Designing a minibinder for an RloB domain-containing protein

The target is an RloB domain-containing protein from Actinomycetes.

Target sequence: MPRDRRRASTSLKRKVAVRGPRKTVVVFCEGRRSEPEYLEALKREPDVKDAAAVDLRIERRATGSVPLTLVRLAIDARERSEREEGEIDEFWCVFDVEWPENHPNLREAMDLAARHGIRLAVSNPCFELWLVLHFRDCRAWLDNDAARRLRRACDGQVDKGVAGGSYMMGRHLAVERAAVLDRMHMRNAVMFPHDNPSSGMHRLVTAVSPQAL

Starting binder sequence: MSKDEQEWKALFQFLKYDFQVDFEDLDYDSLREYIDKYGLDVAKYDDEKLDRVFDFFERELAK

Folding the sequences together gives this model.
């Protein structure tokens, strides 16, 4: 008999290996500019920097890698960390679905990440959708070009990358808006890669900013 | 597939890929928490329906 699911447990069965006051999170980014710049700005926020609860590390050497390659690099880093001291608590990859033409091997990348405990922050169609959510709701399907146009309409400075203050001020709203998108797709039974628009970045932001819940 | 099973497949993919839960550790209470958190109507999920969800998950994991 497999597990007895009728147990009415209210508790989380969590065995947490507590190591000092800081959780260490390493993030591997596909994008060369916007994603790392956004995460660096997040890292500098007082509720991230001063809380001392999270050590956020951004791995830039993997930029330009397609999703499957990015996940393989994160797995290699996780395996090295486990052999040494296991000081890194979470490994994340940030990449896009892309529309109208999806990134290659997305399903394989997601399967591989799940098997090896690599967390994903996937933006559909692309990271620009996540940036748009800092300024407004966005619920209608859009491709990469539409997402870029909408971002330009919102912040006006696409060529400067992610300017720190304006995005960080809106990040809590972006988290809420992305969660609404997740619930919308769930209610409609819309699944990857057709869950456009969406972004898993809100889960990453929450993981490194516990007080932003 | 039925409308319910389409919902459960979406939930399964979310739990597997986004939250990366250990499916063996799910119980009625934790599954209800995920159902509620992600916008499904948890009031419609009595124990019998949760058993059907768990059976569905077992089939998906076997693929």
């Amino acid at each position: 008999m497999p597990r007895d699911r009728r147990r009415a447990s209210t508790s989380l069965k969590r065995k947490v290996a507590v190591r000092g006051p800081r959780k260490t999170v390493v993030v591997f980014c596909e994008g060369r500019r916007s994603e790392p710049e956004y995460l660096e700005a997040l890292k500098r926020e007082p509720d991230v920097k001063d809380a001392a609860a999270v050590d956020l590390r951004i791995e830039r050497r993997a930029t330009g890698s397609v999703p499957l390659t990015l996940v393989r690099l994160a797995i290699d880093a996780r395996e090295r960390s486990e052999r040494e001291e296991g000081e890194i608590d979470e490994f994340w990859c940030v990449f896009d679905v892309e529309w109208p033409e999806n990134h290659p091997n997305l399903r394989e990348a997601m399967d591989l990440a799940a098997r090896h405990g690599i967390r994903l922050a996937v933006s559909n169609p692309c990271f620009e959708l996540w940036l748009v959510l800092h300024f407004r709701d966005c619920r209608a399907w859009l491709d990469n070009d539409a997402a870029r146009r909408l971002r330009r309409a919102c912040d006006g400075q696409v060529d400067k990358g992610v300017a720190g203050g304006s995005y960080m001020m809106g990040r809590h709203l972006a988290v809420e808006r992305a969660a609404v998108l997740d619930r919308m797709h769930m209610r409609n039974a819309v699944m990857f890669p057709h869950d456009n628009p969406s972004s898993g970045m809100h889960r990453l932001v929450t993981a490194v900013s516990p007080q932003a819940l | 597939m039925s409308k319910d099973e389409q919902e459960w497949k979406a939930l399964f993919q979310f739990l597997k890929y986004d939250f990366q839960v250990d499916f063996e550790d799910l119980d009625y209470d934790s599954l209800r928490e995920y159902i509620d958190k992600y916008g499904l109507d948890v009031a419609k999920y009595d124990d019998e329906k949760l058993d059907r969800v768990f059976d569905f998950f077992e089939r998906e994991l076997a693929k």

All structures here are computer-generated models, and all binding effects are predicted from them rather than measured.

Problem 1. Binder residue D18, in helix 1, packs against target R203 and forms a salt bridge with it. Describe how the D18->E mutant is predicted to bind compared with the parent, meaning the best design so far.

Solution. It is predicted to bind more tightly and becomes the parent. E18 keeps both interactions, and its extra methylene may let the carboxylate reach the arginine more comfortably. Elsewhere, binder D27 and E58 pick up target R5 and M1, respectively, while binder E24 loses a backbone hydrogen bond to target R3.

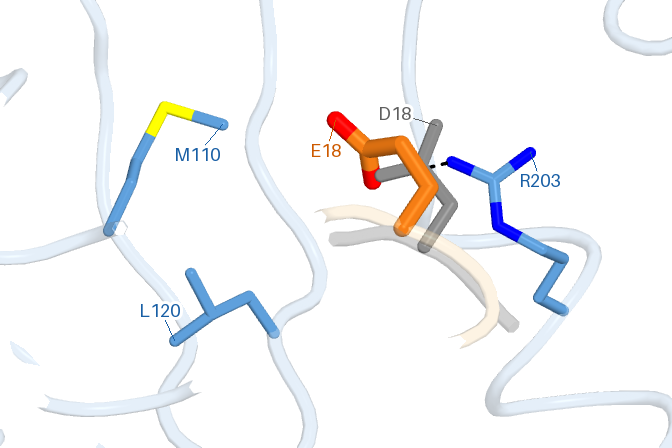
D18->E with target M110, L120 and R203; close-ups show the old side chain in gray, the new one in orange and target residues in blue. Only one of the repeated predictions is pictured each time, with dashes for its possible hydrogen bonds; the description keeps to bonds found in a majority of the models.

Problem 2. Binder K3 in helix 1 and K37 in helix 2 only graze target R187 and R183, respectively. Explain whether the mutant with K3->M and K37->Q gains or loses predicted affinity.

Solution. Neither; predicted affinity is roughly conserved, and the parent stays. M3 finds no lasting contact and Q37 still grazes target R183. Both positions probably lie too near the edge to matter much.

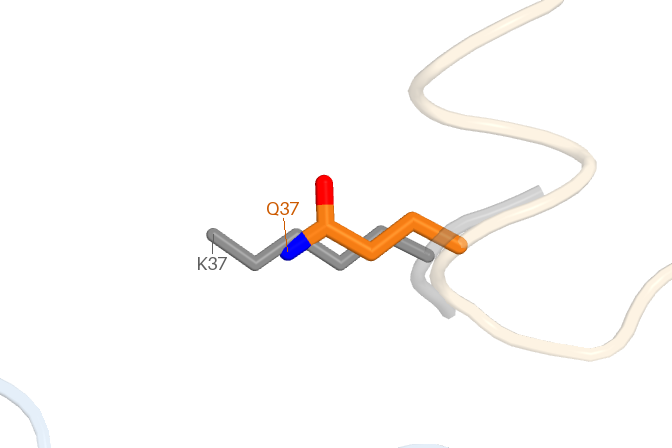
K37->Q, with no target residue near enough to draw.

Problem 3. Binder E18 packs against target R203 and pairs with its charge. Is the binder improved by E18->Y?

Solution. It appears so, by a large predicted margin, and the mutation is kept. Y18 gives up the salt bridge but packs against both target M110 and R203. An aromatic ring can cover a methionine and lie along an arginine, which seems worth more here than an exposed ion pair. The backbone of binder F19 also gains a hydrogen bond to target R119.

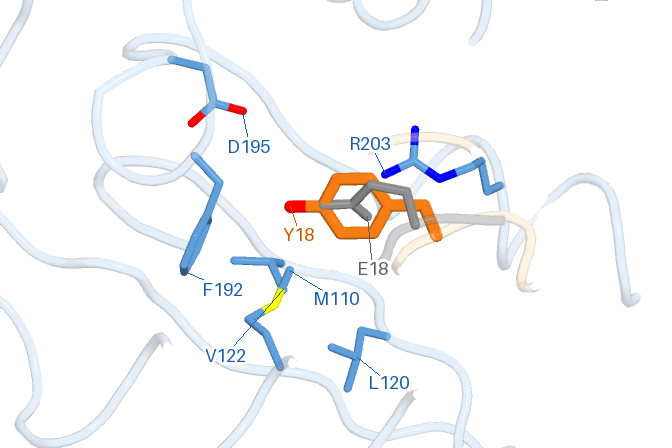
E18->Y with target M110, L120, F192 and R203.

Problem 4. Binder Y18 rests on target M110 and R203, while S30 in helix 2 brushes target S9. Explain what Y18->D and S30->T together do to predicted binding.

Solution. They impair it severely in the model and are discarded. The mutant has no reliable bound position. Losing the ring is the likelier cause, given mutant 3, but the starting design binds in the model with D18, so T30 may share the blame.

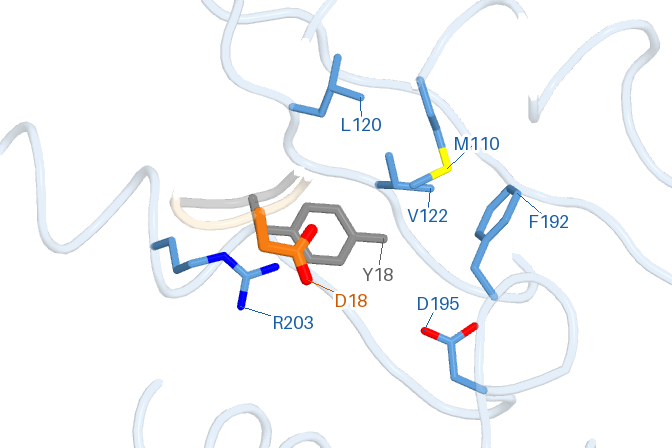
Y18->D with target M110, L120, F192 and R203.

Problem 5. Binder E24, in the loop after helix 1, packs against target M1. Is the E24->D mutant predicted to bind more strongly?

Solution. No, it appears comparable, so E24 remains. The shorter D24 hardly reaches target M1, while binder F54 gains contact with target P2. Packing at the very tip of the target chain probably contributes little.

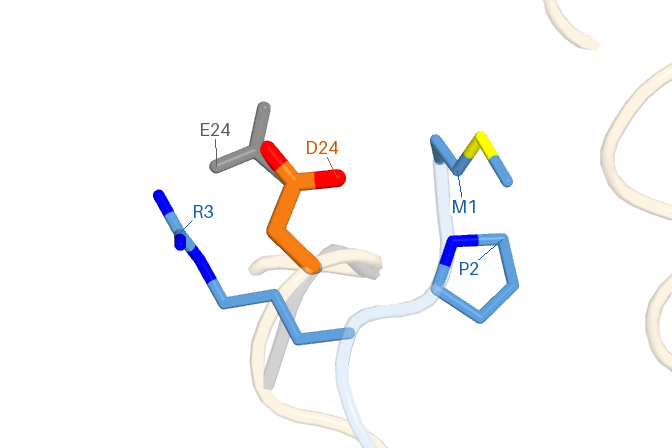
E24->D with target M1, P2 and R3.

Problem 6. Binder Y17 in helix 1 packs against target M110, D111 and A114 and hydrogen bonds to D111. Binder Y38 in helix 2 lies against target D182 and M186. Describe how the mutant with Y17->L and Y38->R is expected to bind.

Solution. It is expected to bind far more weakly than the parent and is dropped. The model cannot place it with confidence. Leucine lacks tyrosine's hydroxyl and broad face, and arginine brings charge to a methionine contact. Either could be responsible.

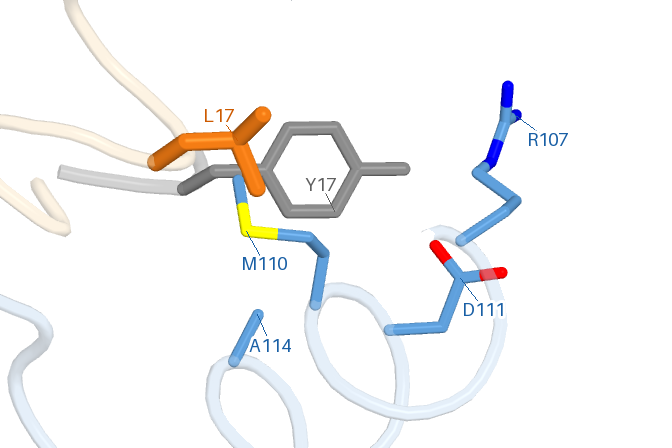
Y17->L laid onto the parent's pose, with target R107, M110, D111 and A114.

Problem 7. Binder loop residue D27 packs against target R5 and R7 and hydrogen bonds to the backbone of target S9. Explain whether the D27->E mutant gains or loses predicted affinity.

Solution. Neither; it is predicted to be about level, and the parent is retained. E27 only skims target R7 and A8, and binder D55 loses a salt bridge to target R5. These particular contacts seem dispensable.

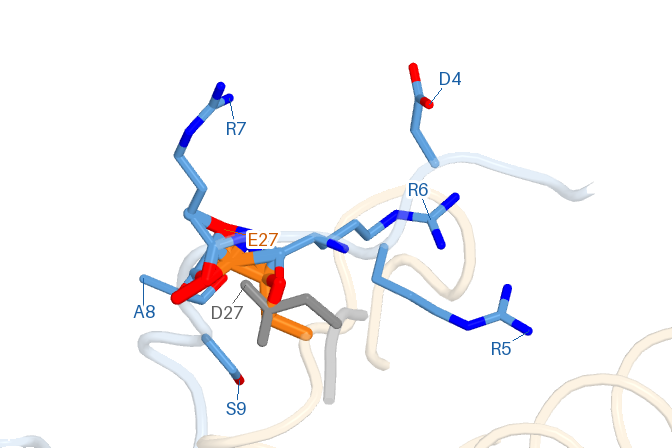
D27->E with target residues D4 through S9.

Problem 8. Binder Q13 in helix 1 packs against target M191. Is the binder improved by Q13->N?

Solution. It appears not; predicted binding worsens sharply, and Q13 stays. N13 still touches target M191, so the contacts do not explain the drop. Asparagine's weaker preference for helices, or its amide sitting closer to the backbone, might contribute.

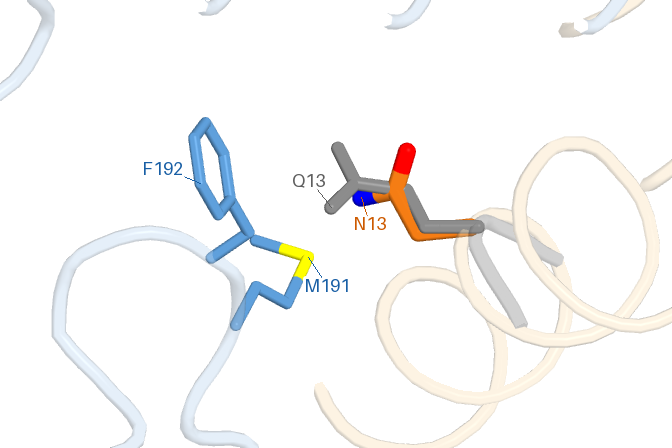
Q13->N with target M191 and F192.

Problem 9. Binder Q13 again starts out against target M191. Explain what Q13->V does to predicted binding.

Solution. It leaves predicted binding essentially unchanged and is not adopted. V13 also packs against target M191. Valine is short and no great helix former either, so its nonpolar surface may be what suits the methionine better than asparagine does.

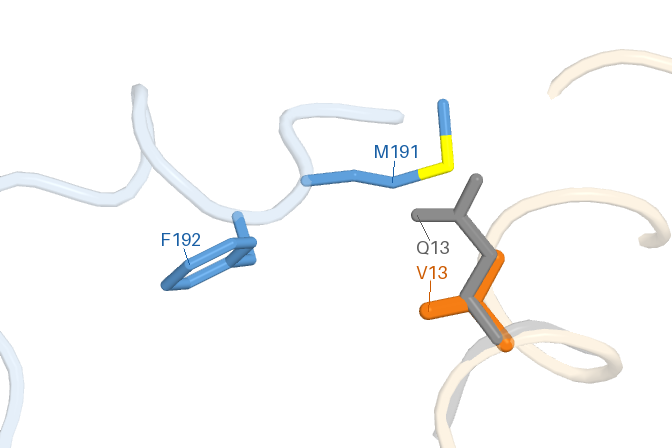
Q13->V with target M191 and F192.

Problem 10. Binder A10 in helix 1 touches target M191, and binder D27 contacts target R5, R7 and the S9 backbone. Is the mutant with A10->V and D27->R predicted to bind more strongly?

Solution. Yes, it appears to, and both mutations carry forward. V10 spreads across target M186, A189 and M191, while R27 packs against target R5 and hydrogen bonds to the target D4 backbone. Binder Q13 gains packing and a hydrogen bond to the backbone of target F192, though binder D51 and D55 lose salt bridges to target R5. Fuller nonpolar packing or the new hydrogen bonds could explain the gain, and neither mutation can claim it alone.

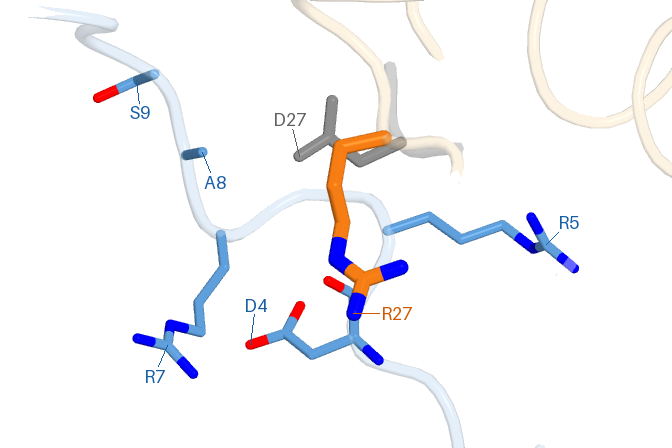
D27->R with target D4, R5, R7, A8 and S9.

Problem 11. Binder L11 in helix 1 and L40 in the loop after helix 2 both pack against target M186. Describe how the mutant with L11->I and L40->M is expected to bind.

Solution. It is expected to bind much more weakly than the parent, so both leucines stay. M40 still reaches target M186, but I11 has no stable target contact, and binder R27 and E58 lose their bonds to target D4 and R5, respectively. Isoleucine's branch near the backbone may fit poorly, although M40 cannot be cleared.

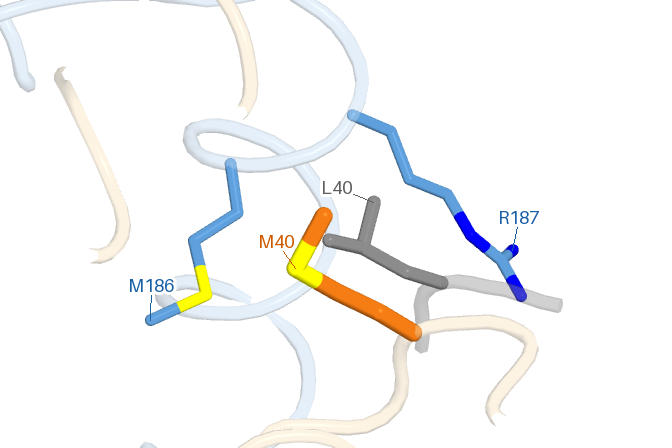
L40->M with target M186 and R187.

Problem 12. In the binder's first loop, F23 grazes target R5, while R27 packs against R5 and bonds to the target D4 backbone. Explain whether the mutant with F23->Q and R27->K gains or loses predicted affinity.

Solution. It loses a great deal of predicted affinity and is set aside. Q23 makes no consistent target contact, and K27 shifts to target R7 and A8. The lost hydrogen bond may matter, but position 27 tolerates an earlier loss of contacts in mutant 7. Another possibility is that F23 supports the binder's own fold.

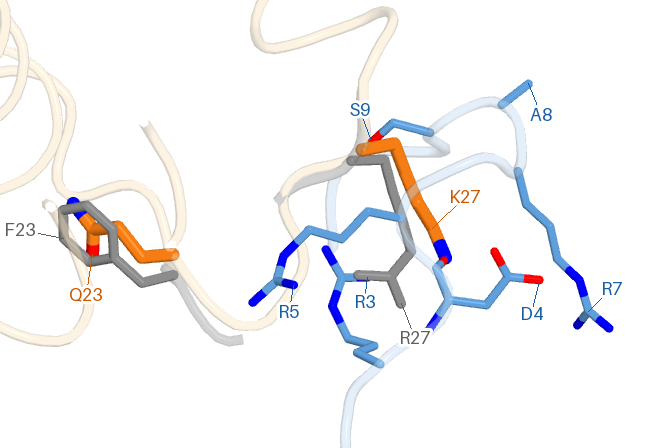
R27->K and F23->Q with target R3, D4, R5, R7 and A8.

Problem 13. Binder V10 packs against target M186, A189 and M191, and loop residue G39 lightly touches target R183 and R187. Is the binder improved by V10->I with G39->Y?

Solution. It appears not; predicted binding is far worse, and the parent stands. I10 keeps valine's partners and Y39 packs against target R183, but binder L11 loses target M186 and binder Q13 loses target F192. Added bulk at either site may displace helix 1, or the loop may need glycine's flexibility.

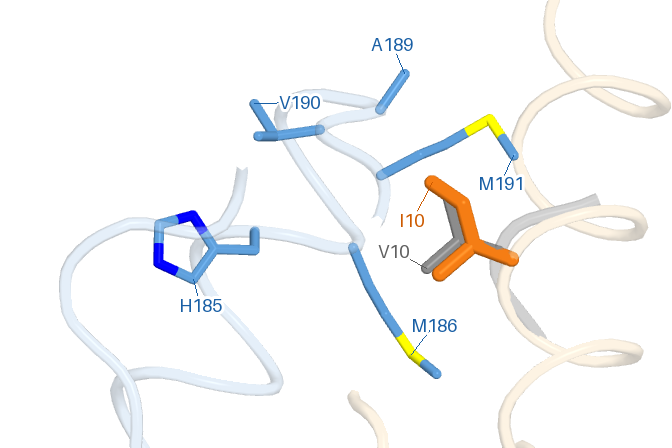
V10->I with target H185, M186, A189, V190 and M191.

Problem 14. Binder R27 contacts target D4 and R5, and binder L40 packs against target M186. Explain what R27->E and L40->R together do to predicted binding.

Solution. They greatly impair it in the model, leaving no trustworthy bound arrangement, and neither is kept. Since E27 is tolerated in mutant 7, suspicion falls on R40, which puts a charge beside target M186 and near target R187. That remains an inference, because the parents differ.

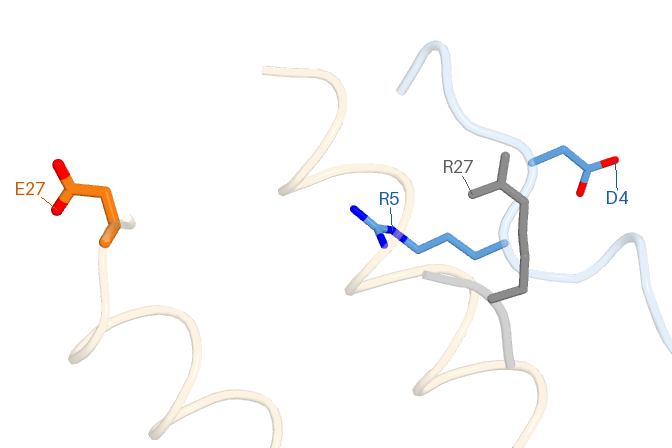
R27->E laid onto the parent's pose, with target D4 and R5.

Problem 15. Binder K9 in helix 1 packs against target M191. Is the K9->E mutant predicted to bind more strongly?

Solution. No, it appears to bind more weakly, and K9 remains. E9 still touches target M191, but binder Q13 loses target F192 and binder F19 loses its backbone hydrogen bond to target R119. Lysine's longer hydrocarbon stem may seat the helix better against the methionine.

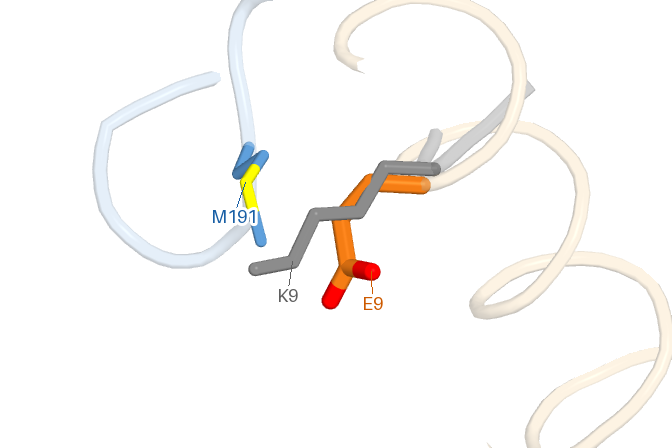
K9->E with target M191.

Problem 16. Binder E7 in helix 1 makes only glancing contact with target M186 and R187. Describe how the E7->Q mutant is expected to bind.

Solution. It is expected to bind more tightly and becomes the parent. Q7 hydrogen bonds to the backbone of target R187. Its amide can donate a hydrogen to a backbone carbonyl, which a charged glutamate cannot, and this probably accounts for the gain.

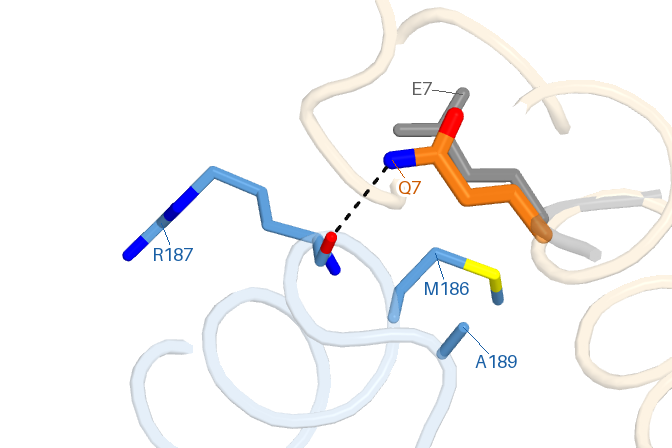
E7->Q with target M186, R187 and A189.

Problem 17. Binder V10 lies against target M186, A189 and M191. Explain whether the V10->A mutant gains or loses predicted affinity.

Solution. Neither; predicted affinity is about the same, and V10 stays. A10 keeps target A189 and M191 but loses M186. Hydrogen bonds from binder Q13, R27 and D29 to the target backbone also disappear. Valine thus seems optional in this parent, which cautions against crediting it for mutant 10.

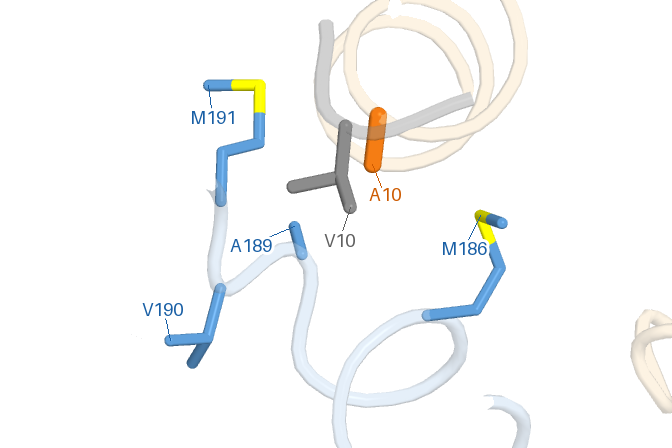
V10->A with target M186, A189, V190 and M191.

Problem 18. Binder K37 in helix 2 just brushes target R183. Is the binder improved by K37->Q alone?

Solution. It appears not; predicted binding hardly changes, and the parent is kept. Q37 brushes target R183 too, consistent with the peripheral role suggested by mutant 2.

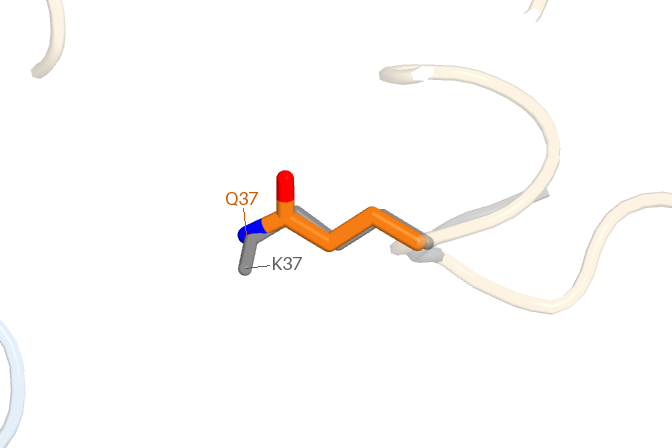
K37->Q, with no target residue close enough to be shown.

The best design overall is mutant 16, which differs from the start by E7->Q, A10->V, D18->Y and D27->R. It is predicted to bind far more strongly than the starting binder, with a confidently modelled interface.

Final binder sequence: MSKDEQQWKVLFQFLKYYFQVDFEDLRYDSLREYIDKYGLDVAKYDDEKLDRVFDFFERELAK

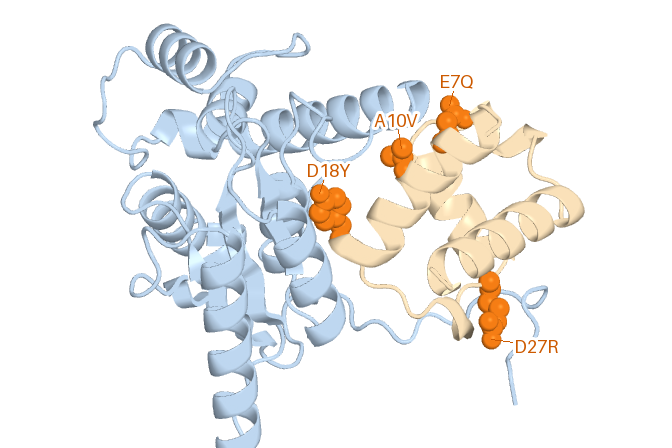
The final complex, with the target in pale blue, the binder in pale orange and side chains that differ from the start as orange spheres.

The predictions favor a binder whose first helix covers the target's methionines. The clearest preference is for tyrosine over an acid at binder position 18, against target M110, L120 and R203. Beside it, binder Y17 covers target M110 and A114 and hydrogen bonds to target D111. Binder L11, F14, Y38 and L40 gather around target M186. The models support keeping these aromatic and nonpolar residues, though F14 is untested and the others are changed only in paired mutations.

Near target M191, the predictions favor lysine over glutamate at binder position 9, alanine or valine at 10, and glutamine or valine at 13. At position 7 they favor an amide that can bond to the target R187 backbone. Binder R27, Y28, D29, F54 and E58 hold the target's N-terminal stretch from D4 to S9, where individual contacts seem more interchangeable. Binder positions 3, 24 and 37 tolerate the substitutions tried.

The models argue against N13 and E9 in the binder and, less certainly, against charge at 38 or 40, isoleucine at 11, added bulk at 10 or 39, and replacing F23. Although the target is rich in arginine, the predictions favor close packing and hydrogen bonds to its backbone over simply offering it acidic side chains.